Interviewer: The starting design is a 94-residue minibinder with this sequence: SLEKTKKRLIKKIEKAMKVQKDPIIKENLNAYRKLAAKAGKGSPEIEKRILKLSSLKLMVIQQIVETFPLSEEEKKALEEVIEVLKEFIKELKQ

Its target, a PIN domain-containing protein from Alphaproteobacteria, reads: MAAFVDTNVLLYLISADTRKAAIAEEVLRTGGHVSVQNLAEMTAVCRRKAKMDWEEIEAVRSLVRQQCKVHPLTVSVHNRAFAIAAQTGYSIYDAQILAAAAKAGCGVVLSEDMHDGHDLSALGLPVVIRNPFVGGSQ

Structure prediction before any mutation:
Amino acid sequence: MAAFVDTNVLLYLISADTRKAAIAEEVLRTGGHVSVQNLAEMTAVCRRKAKMDWEEIEAVRSLVRQQCKVHPLTVSVHNRAFAIAAQTGYSIYDAQILAAAAKAGCGVVLSEDMHDGHDLSALGLPVVIRNPFVGGSQ
Amino acid sequence: SLEKTKKRLIKKIEKAMKVQKDPIIKENLNAYRKLAAKAGKGSPEIEKRILKLSSLKLMVIQQIVETFPLSEEEKKALEEVIEVLKEFIKELKQ
Repeated sequence: MAAFVDTNVLLYLISADTRKAAIAEEVLRTGGHVSVQNLAEMTAVCRRKAKMDWEEIEAVRSLVRQQCKVHPLTVSVHNRAFAIAAQTGYSIYDAQILAAAAKAGCGVVLSEDMHDGHDLSALGLPVVIRNPFVGGSQ
Repeated sequence: SLEKTKKRLIKKIEKAMKVQKDPIIKENLNAYRKLAAKAGKGSPEIEKRILKLSSLKLMVIQQIVETFPLSEEEKKALEEVIEVLKEFIKELKQ
């Protein structure tokens, strides 16, 4: 099953946390879906928090682009995200990932920061959020 | 030598870049070539990150060779990169 991968999971690819890094690597190996927003957020965090230079960031960014399908951030995705954010209290940025996942046909969003197990079907969004780091399985 | 292996790796990457037809594969190879060129010159933290990204690159190239409909020329060139990259990773760990 193809999964939509949130930025915080991708960031573990460069993390010193060996257990979570290994899980993120398996996600990358399997392949998945990301938004242009995830690439932008990853770049910003790598630049500002990890103090990576542009060559280092390009190396990880290009690996994600090779292994994942990259989806555009469109007005349609944003409009749906706005409704999701209003109904759930998720940030507009998180809601855009959920909306992008639904549009891509992904039933699962992998994220450490959103509510693990939240099934948004009741809101008409056939997406469930999973934290891939919980319990070291799944 | 790390420097000797690094020079061999860069040469194999450049050769592979010339024959790949997929522009994303070429971009990925070029990005890694620039990173690999920094090996041996950075702080311990930078060297550790080069090792991490090199391991990821090896995994991705191996998967490309296994799953992509590559010509024999393209495949051979990537297999040559894999061979030297394994050596490079071993030396980065030392």

How does the binder sit?

Designer: Nothing here is measured in a lab; structures and outcomes alike are computed. The binder's second helix lies along the target's stretch from D53 to Q66. Its third helix meets target L13, L28, V60 and L63, with salt bridges to target E25 and E56 nearby. Each trial is judged against the best design so far, the incumbent.

Interviewer: The first trial is L53R. Binder L53, in the third helix, rests against target V60. How does binding shift, if at all?

Designer: It shifts sharply downward in the prediction, and no reliable pose emerges. Leucine suits a nonpolar neighbor like valine, whereas arginine probably brings a charge that is costly to bury there.

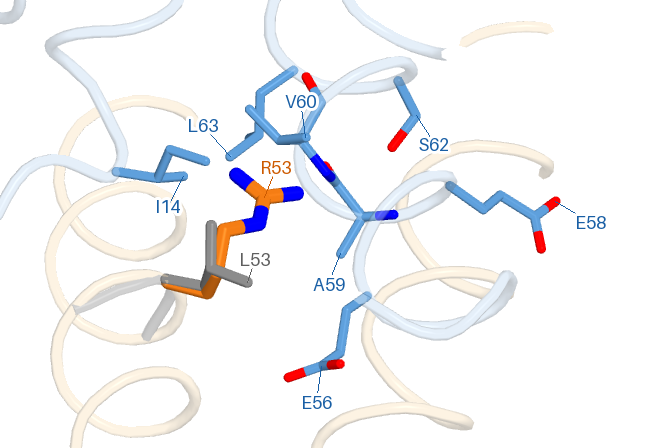
Binder L53R laid onto the earlier design's pose near target A59, V60 and L63, with the old side chain gray, the new one orange and target residues blue. In every panel, a dashed line is a polar contact in that particular model; only those that persist from model to model count as bonds in the text.

Interviewer: Binder K38, in the second helix, forms salt bridges with target D53 and E55. Is K38Y worth pursuing?

Designer: No, it is predicted to bind far worse, with no dependable placement on the target. Tyrosine is bulky and uncharged, so it presumably cannot stand in for lysine beside those acids.

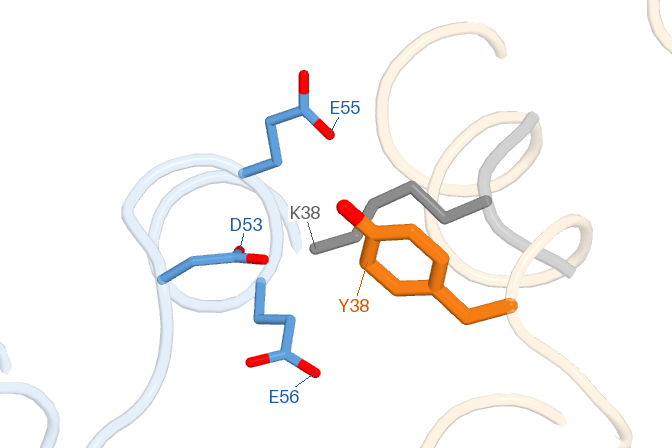
Binder K38Y with target D53, E55 and E56.

Interviewer: In the same helix, binder L35 leans on target E56 and A59. Does L35E enhance binding?

Designer: No, it greatly reduces predicted binding and leaves the pose uncertain. Glutamate likely sacrifices nonpolar contact while putting negative charge beside an already acidic patch.

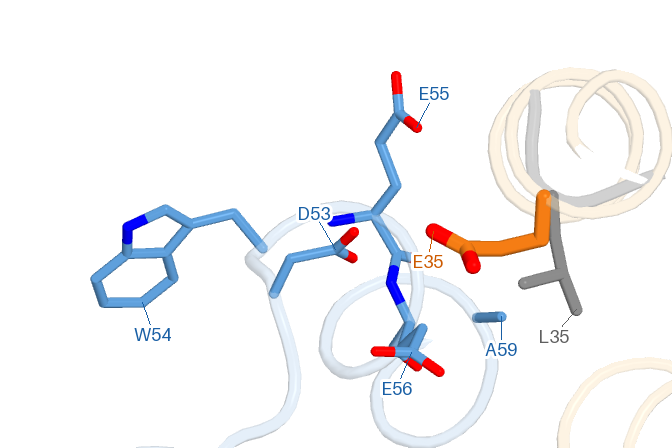
Binder L35E laid onto the earlier design's pose near target E55, E56 and A59.

Interviewer: Binder L56, in the third helix, nestles against target L13, E25 and L63. What does L56P do?

Designer: It severely erodes predicted binding, and no convincing complex forms. Proline lacks both leucine's reach and the backbone NH a helix needs, so it may spoil the contact and the helix together.

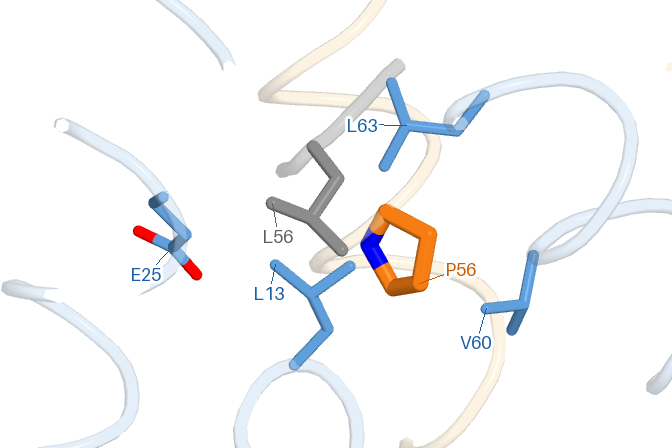
Binder L56P with target L13, E25, V60 and L63.

Interviewer: Binder N28, in the second helix, touches target S62 and hydrogen-bonds to its side chain and backbone. Is N28S a gain-of-affinity replacement?

Designer: No, predicted affinity is about unchanged. Serine only grazes target S62 and Q66, and binder Q63 loses its packing against target R29 and hydrogen bond to Q67. The asparagine's hydrogen bonds appear dispensable, and the starting design remains the incumbent.

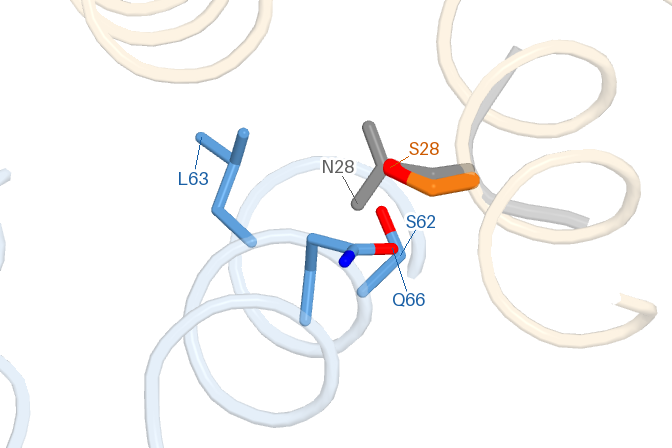
Binder N28S with target S62, L63 and Q66.

Interviewer: Binder R49, in the third helix, lies against target M52 and E56 and pairs with E56's charge. Which binds more tightly, R49G or the incumbent?

Designer: The incumbent, by a wide predicted margin; the variant has no trustworthy pose. Glycine removes both packing and charge, and it tends to loosen helices. Any of these could contribute.

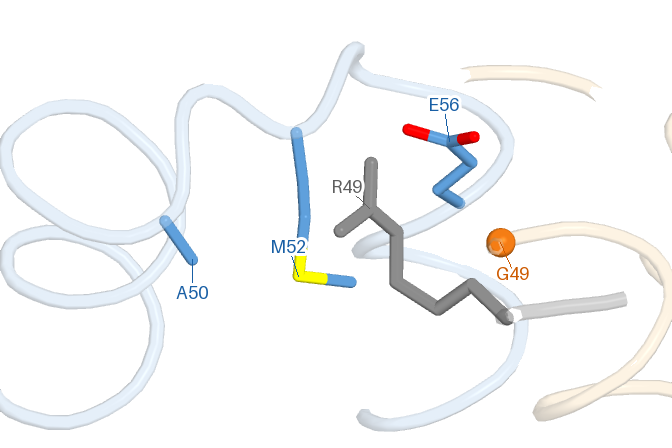
Binder R49G with target A50, M52 and E56.

Interviewer: A turn along, binder K52 makes a salt bridge with target E25. Which way does binding move with K52L?

Designer: Steeply downward, as modelled, with no settled pose. Leucine cannot pair with glutamate, which suggests that this spot needs a charged partner more than extra nonpolar surface.

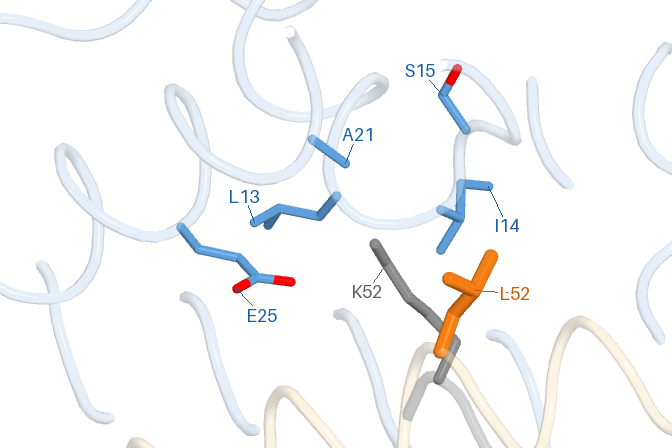
Binder K52L with target L13, I14, A21 and E25.

Interviewer: Binder E27, in the second helix, makes a salt bridge with target R65. Is E27A worth pursuing?

Designer: Not for binding, which is predicted to stay about level. Alanine makes no lasting target contact, and binder R49 stops packing against target E56. The bridge to R65 seems to add little, perhaps because water competes for it.

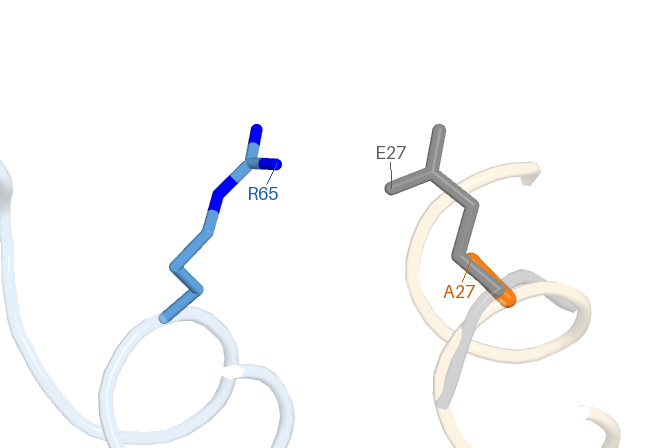
Binder E27A with target R65.

Interviewer: Back to binder N28 and its hydrogen bonds with target S62. Does N28Y enhance binding?

Designer: No, predicted binding falls drastically, and no firm pose is found. Since serine is tolerated, the trouble is probably the ring's bulk rather than the missing hydrogen bonds. The starting design is still the incumbent.

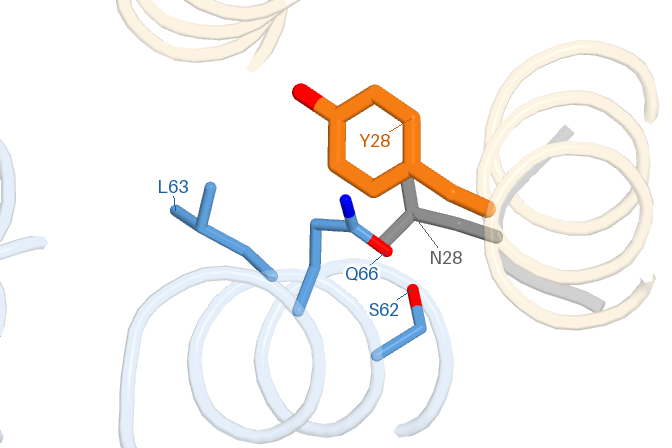
Binder N28Y with target S62, L63 and Q66.

Interviewer: Binder I46, in the third helix, just brushes target E56. Briefly, how does I46K change binding?

Designer: It boosts predicted binding greatly. Lysine forms salt bridges with target D53 and E56, so the likely gain comes from trading a marginal nonpolar contact for a long, positive side chain that reaches the acids. This variant becomes the incumbent.

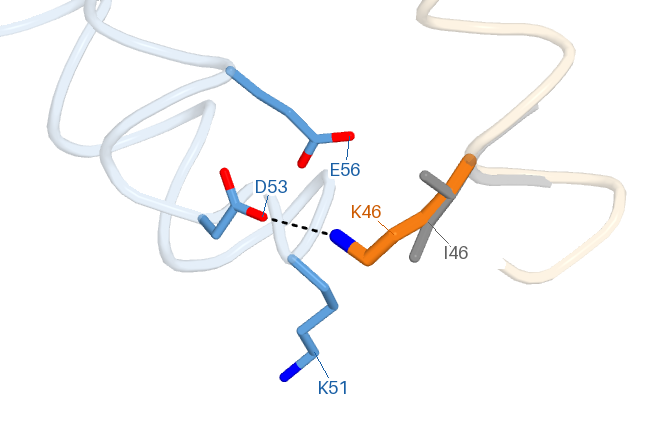
Binder I46K with target K51, D53 and E56.

Interviewer: On that background comes L56F, replacing the binder leucine that meets target L13, E25 and L63. Does it gain affinity?

Designer: No, it reduces predicted affinity. The ring keeps those neighbors and adds target L28, but binder R49 loses its packing against target E56, as does binder V60 against target Q66. The larger side chain may disturb the fit on either side.

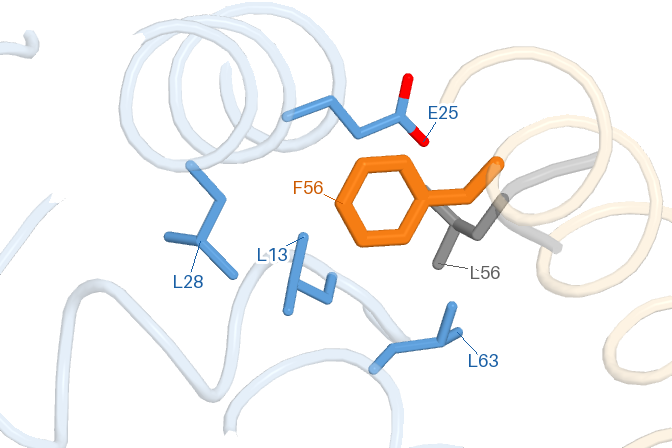
Binder L56F with target L13, E25, L28 and L63.

Interviewer: Binder L85, in the fourth helix, has no persistent contact with the target. Which binds more tightly, L85T or the incumbent?

Designer: The L85T variant, by prediction, so it takes over, carrying I46K. Threonine makes no persistent contact either. Elsewhere, binder E27 gains a salt bridge to target R61 and packing against R65, binder L53 meets target E56, and binder N28 loses its hydrogen bond to the target's S62 backbone. The effect is presumably indirect; the contacts do not reveal its cause.

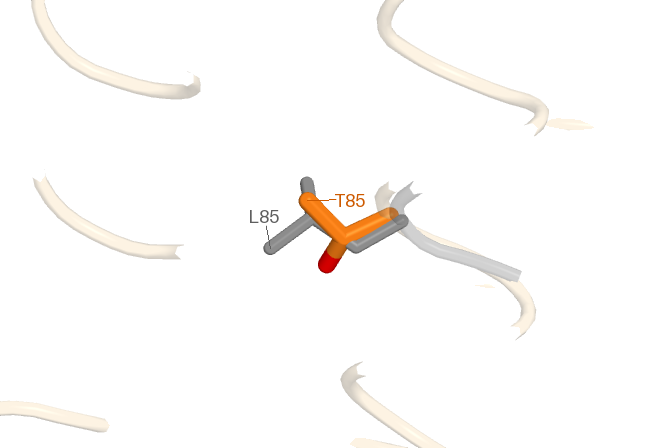
Binder L85T, with no target residue close enough to draw.

Interviewer: Binder M17, in the first helix, also lacks a stable target contact. Does binding shift with M17I?

Designer: It doesn't shift appreciably in the prediction. Isoleucine makes no stable contact either, and this swap between nonpolar residues seems to matter little to the interface. The incumbent stays.

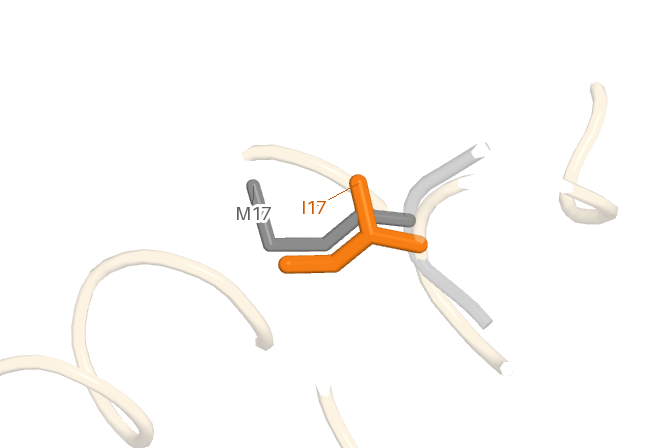
Binder M17I, with no target residue near enough to show.

Interviewer: Next is L56I, at the binder leucine lying against target L13, E25 and L63. Is it worth pursuing?

Designer: No, it is expected to bind much worse. Isoleucine keeps target L63 but trades L13 and E25 for A59 and V60, and the binder changes position. Binder K34, K52 and L53 gain contacts with target E55, I14 and M52, respectively, while binder I24 leaves target Q66 and binder E27 loses its bridge to target R61 and packing against R65. Isoleucine branches closer to the backbone than leucine. Together with proline and phenylalanine, it suggests that this site demands a particular shape.

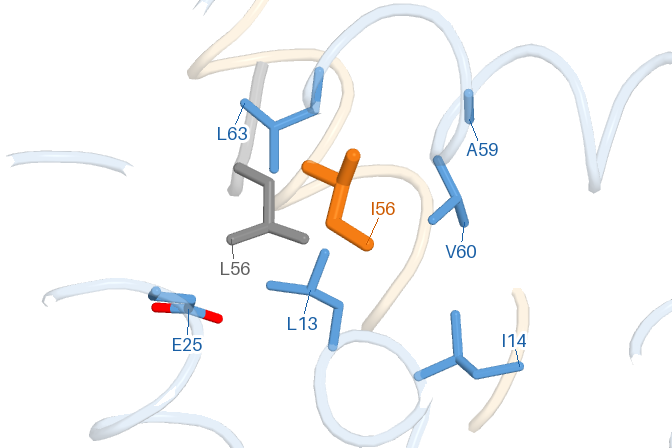
Binder L56I with target L13, E25, A59, V60 and L63.

Interviewer: Binder I64, in the third helix, sits against target Q66. Does I64F enhance binding?

Designer: No, it reduces predicted binding heavily. Phenylalanine still meets target Q66, but binder M59 loses target L28, and binder E27 loses its bridge to target R61 and packing against R65. The ring may be too large for the helices to seat as before.

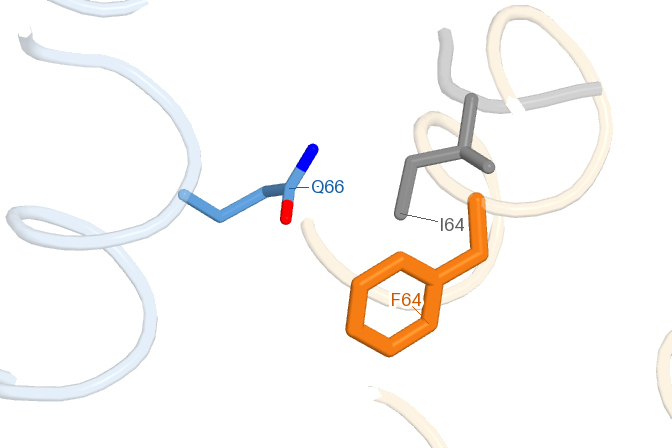
Binder I64F with target Q66.

Interviewer: In the incumbent's third helix, K57 touches target A59 and L63 and hydrogen-bonds to S62 and the A59 backbone. In short, what does K57F do?

Designer: It boosts predicted binding and joins I46K and L85T in the new incumbent. Phenylalanine keeps the packing against target A59 and L63 without the hydrogen bonds. Binder N28 regains its bond to the target's S62 backbone and meets Q66. This nonpolar surface plausibly suits a ring better than a charge. Binder E27 again loses the target R61 bridge and R65 packing, so those losses alone are unlikely to explain the earlier declines.

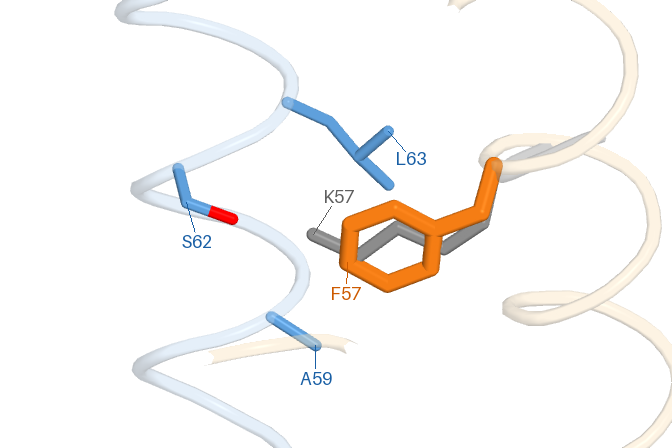
Binder K57F with target A59, S62 and L63.

Interviewer: Binder F68, in a loop, only skims target Q66. Is F68E a gain-of-affinity replacement?

Designer: No, computed affinity is much the same. Glutamate also skims target Q66, while binder N28, L35 and L53 lose packing against target Q66, A59 and V60, respectively. The position is probably too peripheral for its chemistry to matter much. The incumbent stays.

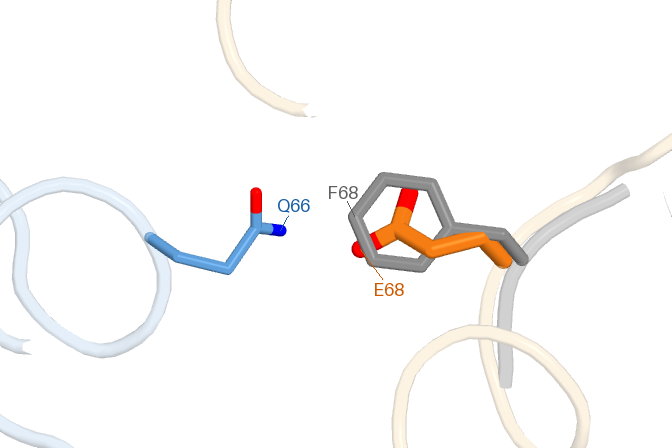
Binder F68E with target Q66.

Interviewer: Which design comes out best overall?

Designer: The one carrying I46K, L85T and K57F, which has a confidently modelled interface and is predicted to bind far better than the start. Its sequence is: SLEKTKKRLIKKIEKAMKVQKDPIIKENLNAYRKLAAKAGKGSPEKEKRILKLSSLFLMVIQQIVETFPLSEEEKKALEEVIEVTKEFIKELKQ

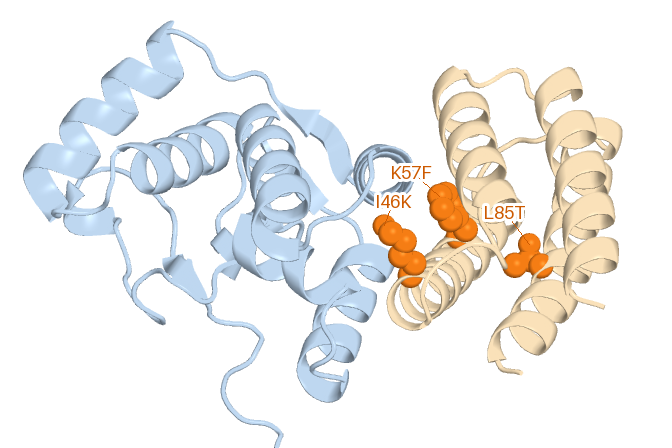
The whole final complex, with the target pale blue, the binder pale orange and the side chains that differ from the start as orange spheres.

Interviewer: So what does this target want from a binder?

Designer: The predictions favor positive charge facing the target's acids: binder K38, K46 and R49 at the patch of target D53, E55 and E56, and binder K52 opposite target E25. Between these charged sites, they favor well-fitted nonpolar side chains: binder L35 against target E56 and A59, L53 against target V60, L56 against target L13 and L63, and F57 against target A59 and L63. Away from the interface, they favor threonine over leucine at binder position 85, for unclear reasons.

Binder positions 17, 27 and 68 tolerate the replacements tried, and position 28 accepts a small polar residue. The predictions argue against removing the positive charges, putting glutamate at binder position 35 or arginine at 53, and placing aromatic rings at 28 or 64. At binder position 56, they favor leucine over every alternative tried, even its isomer isoleucine.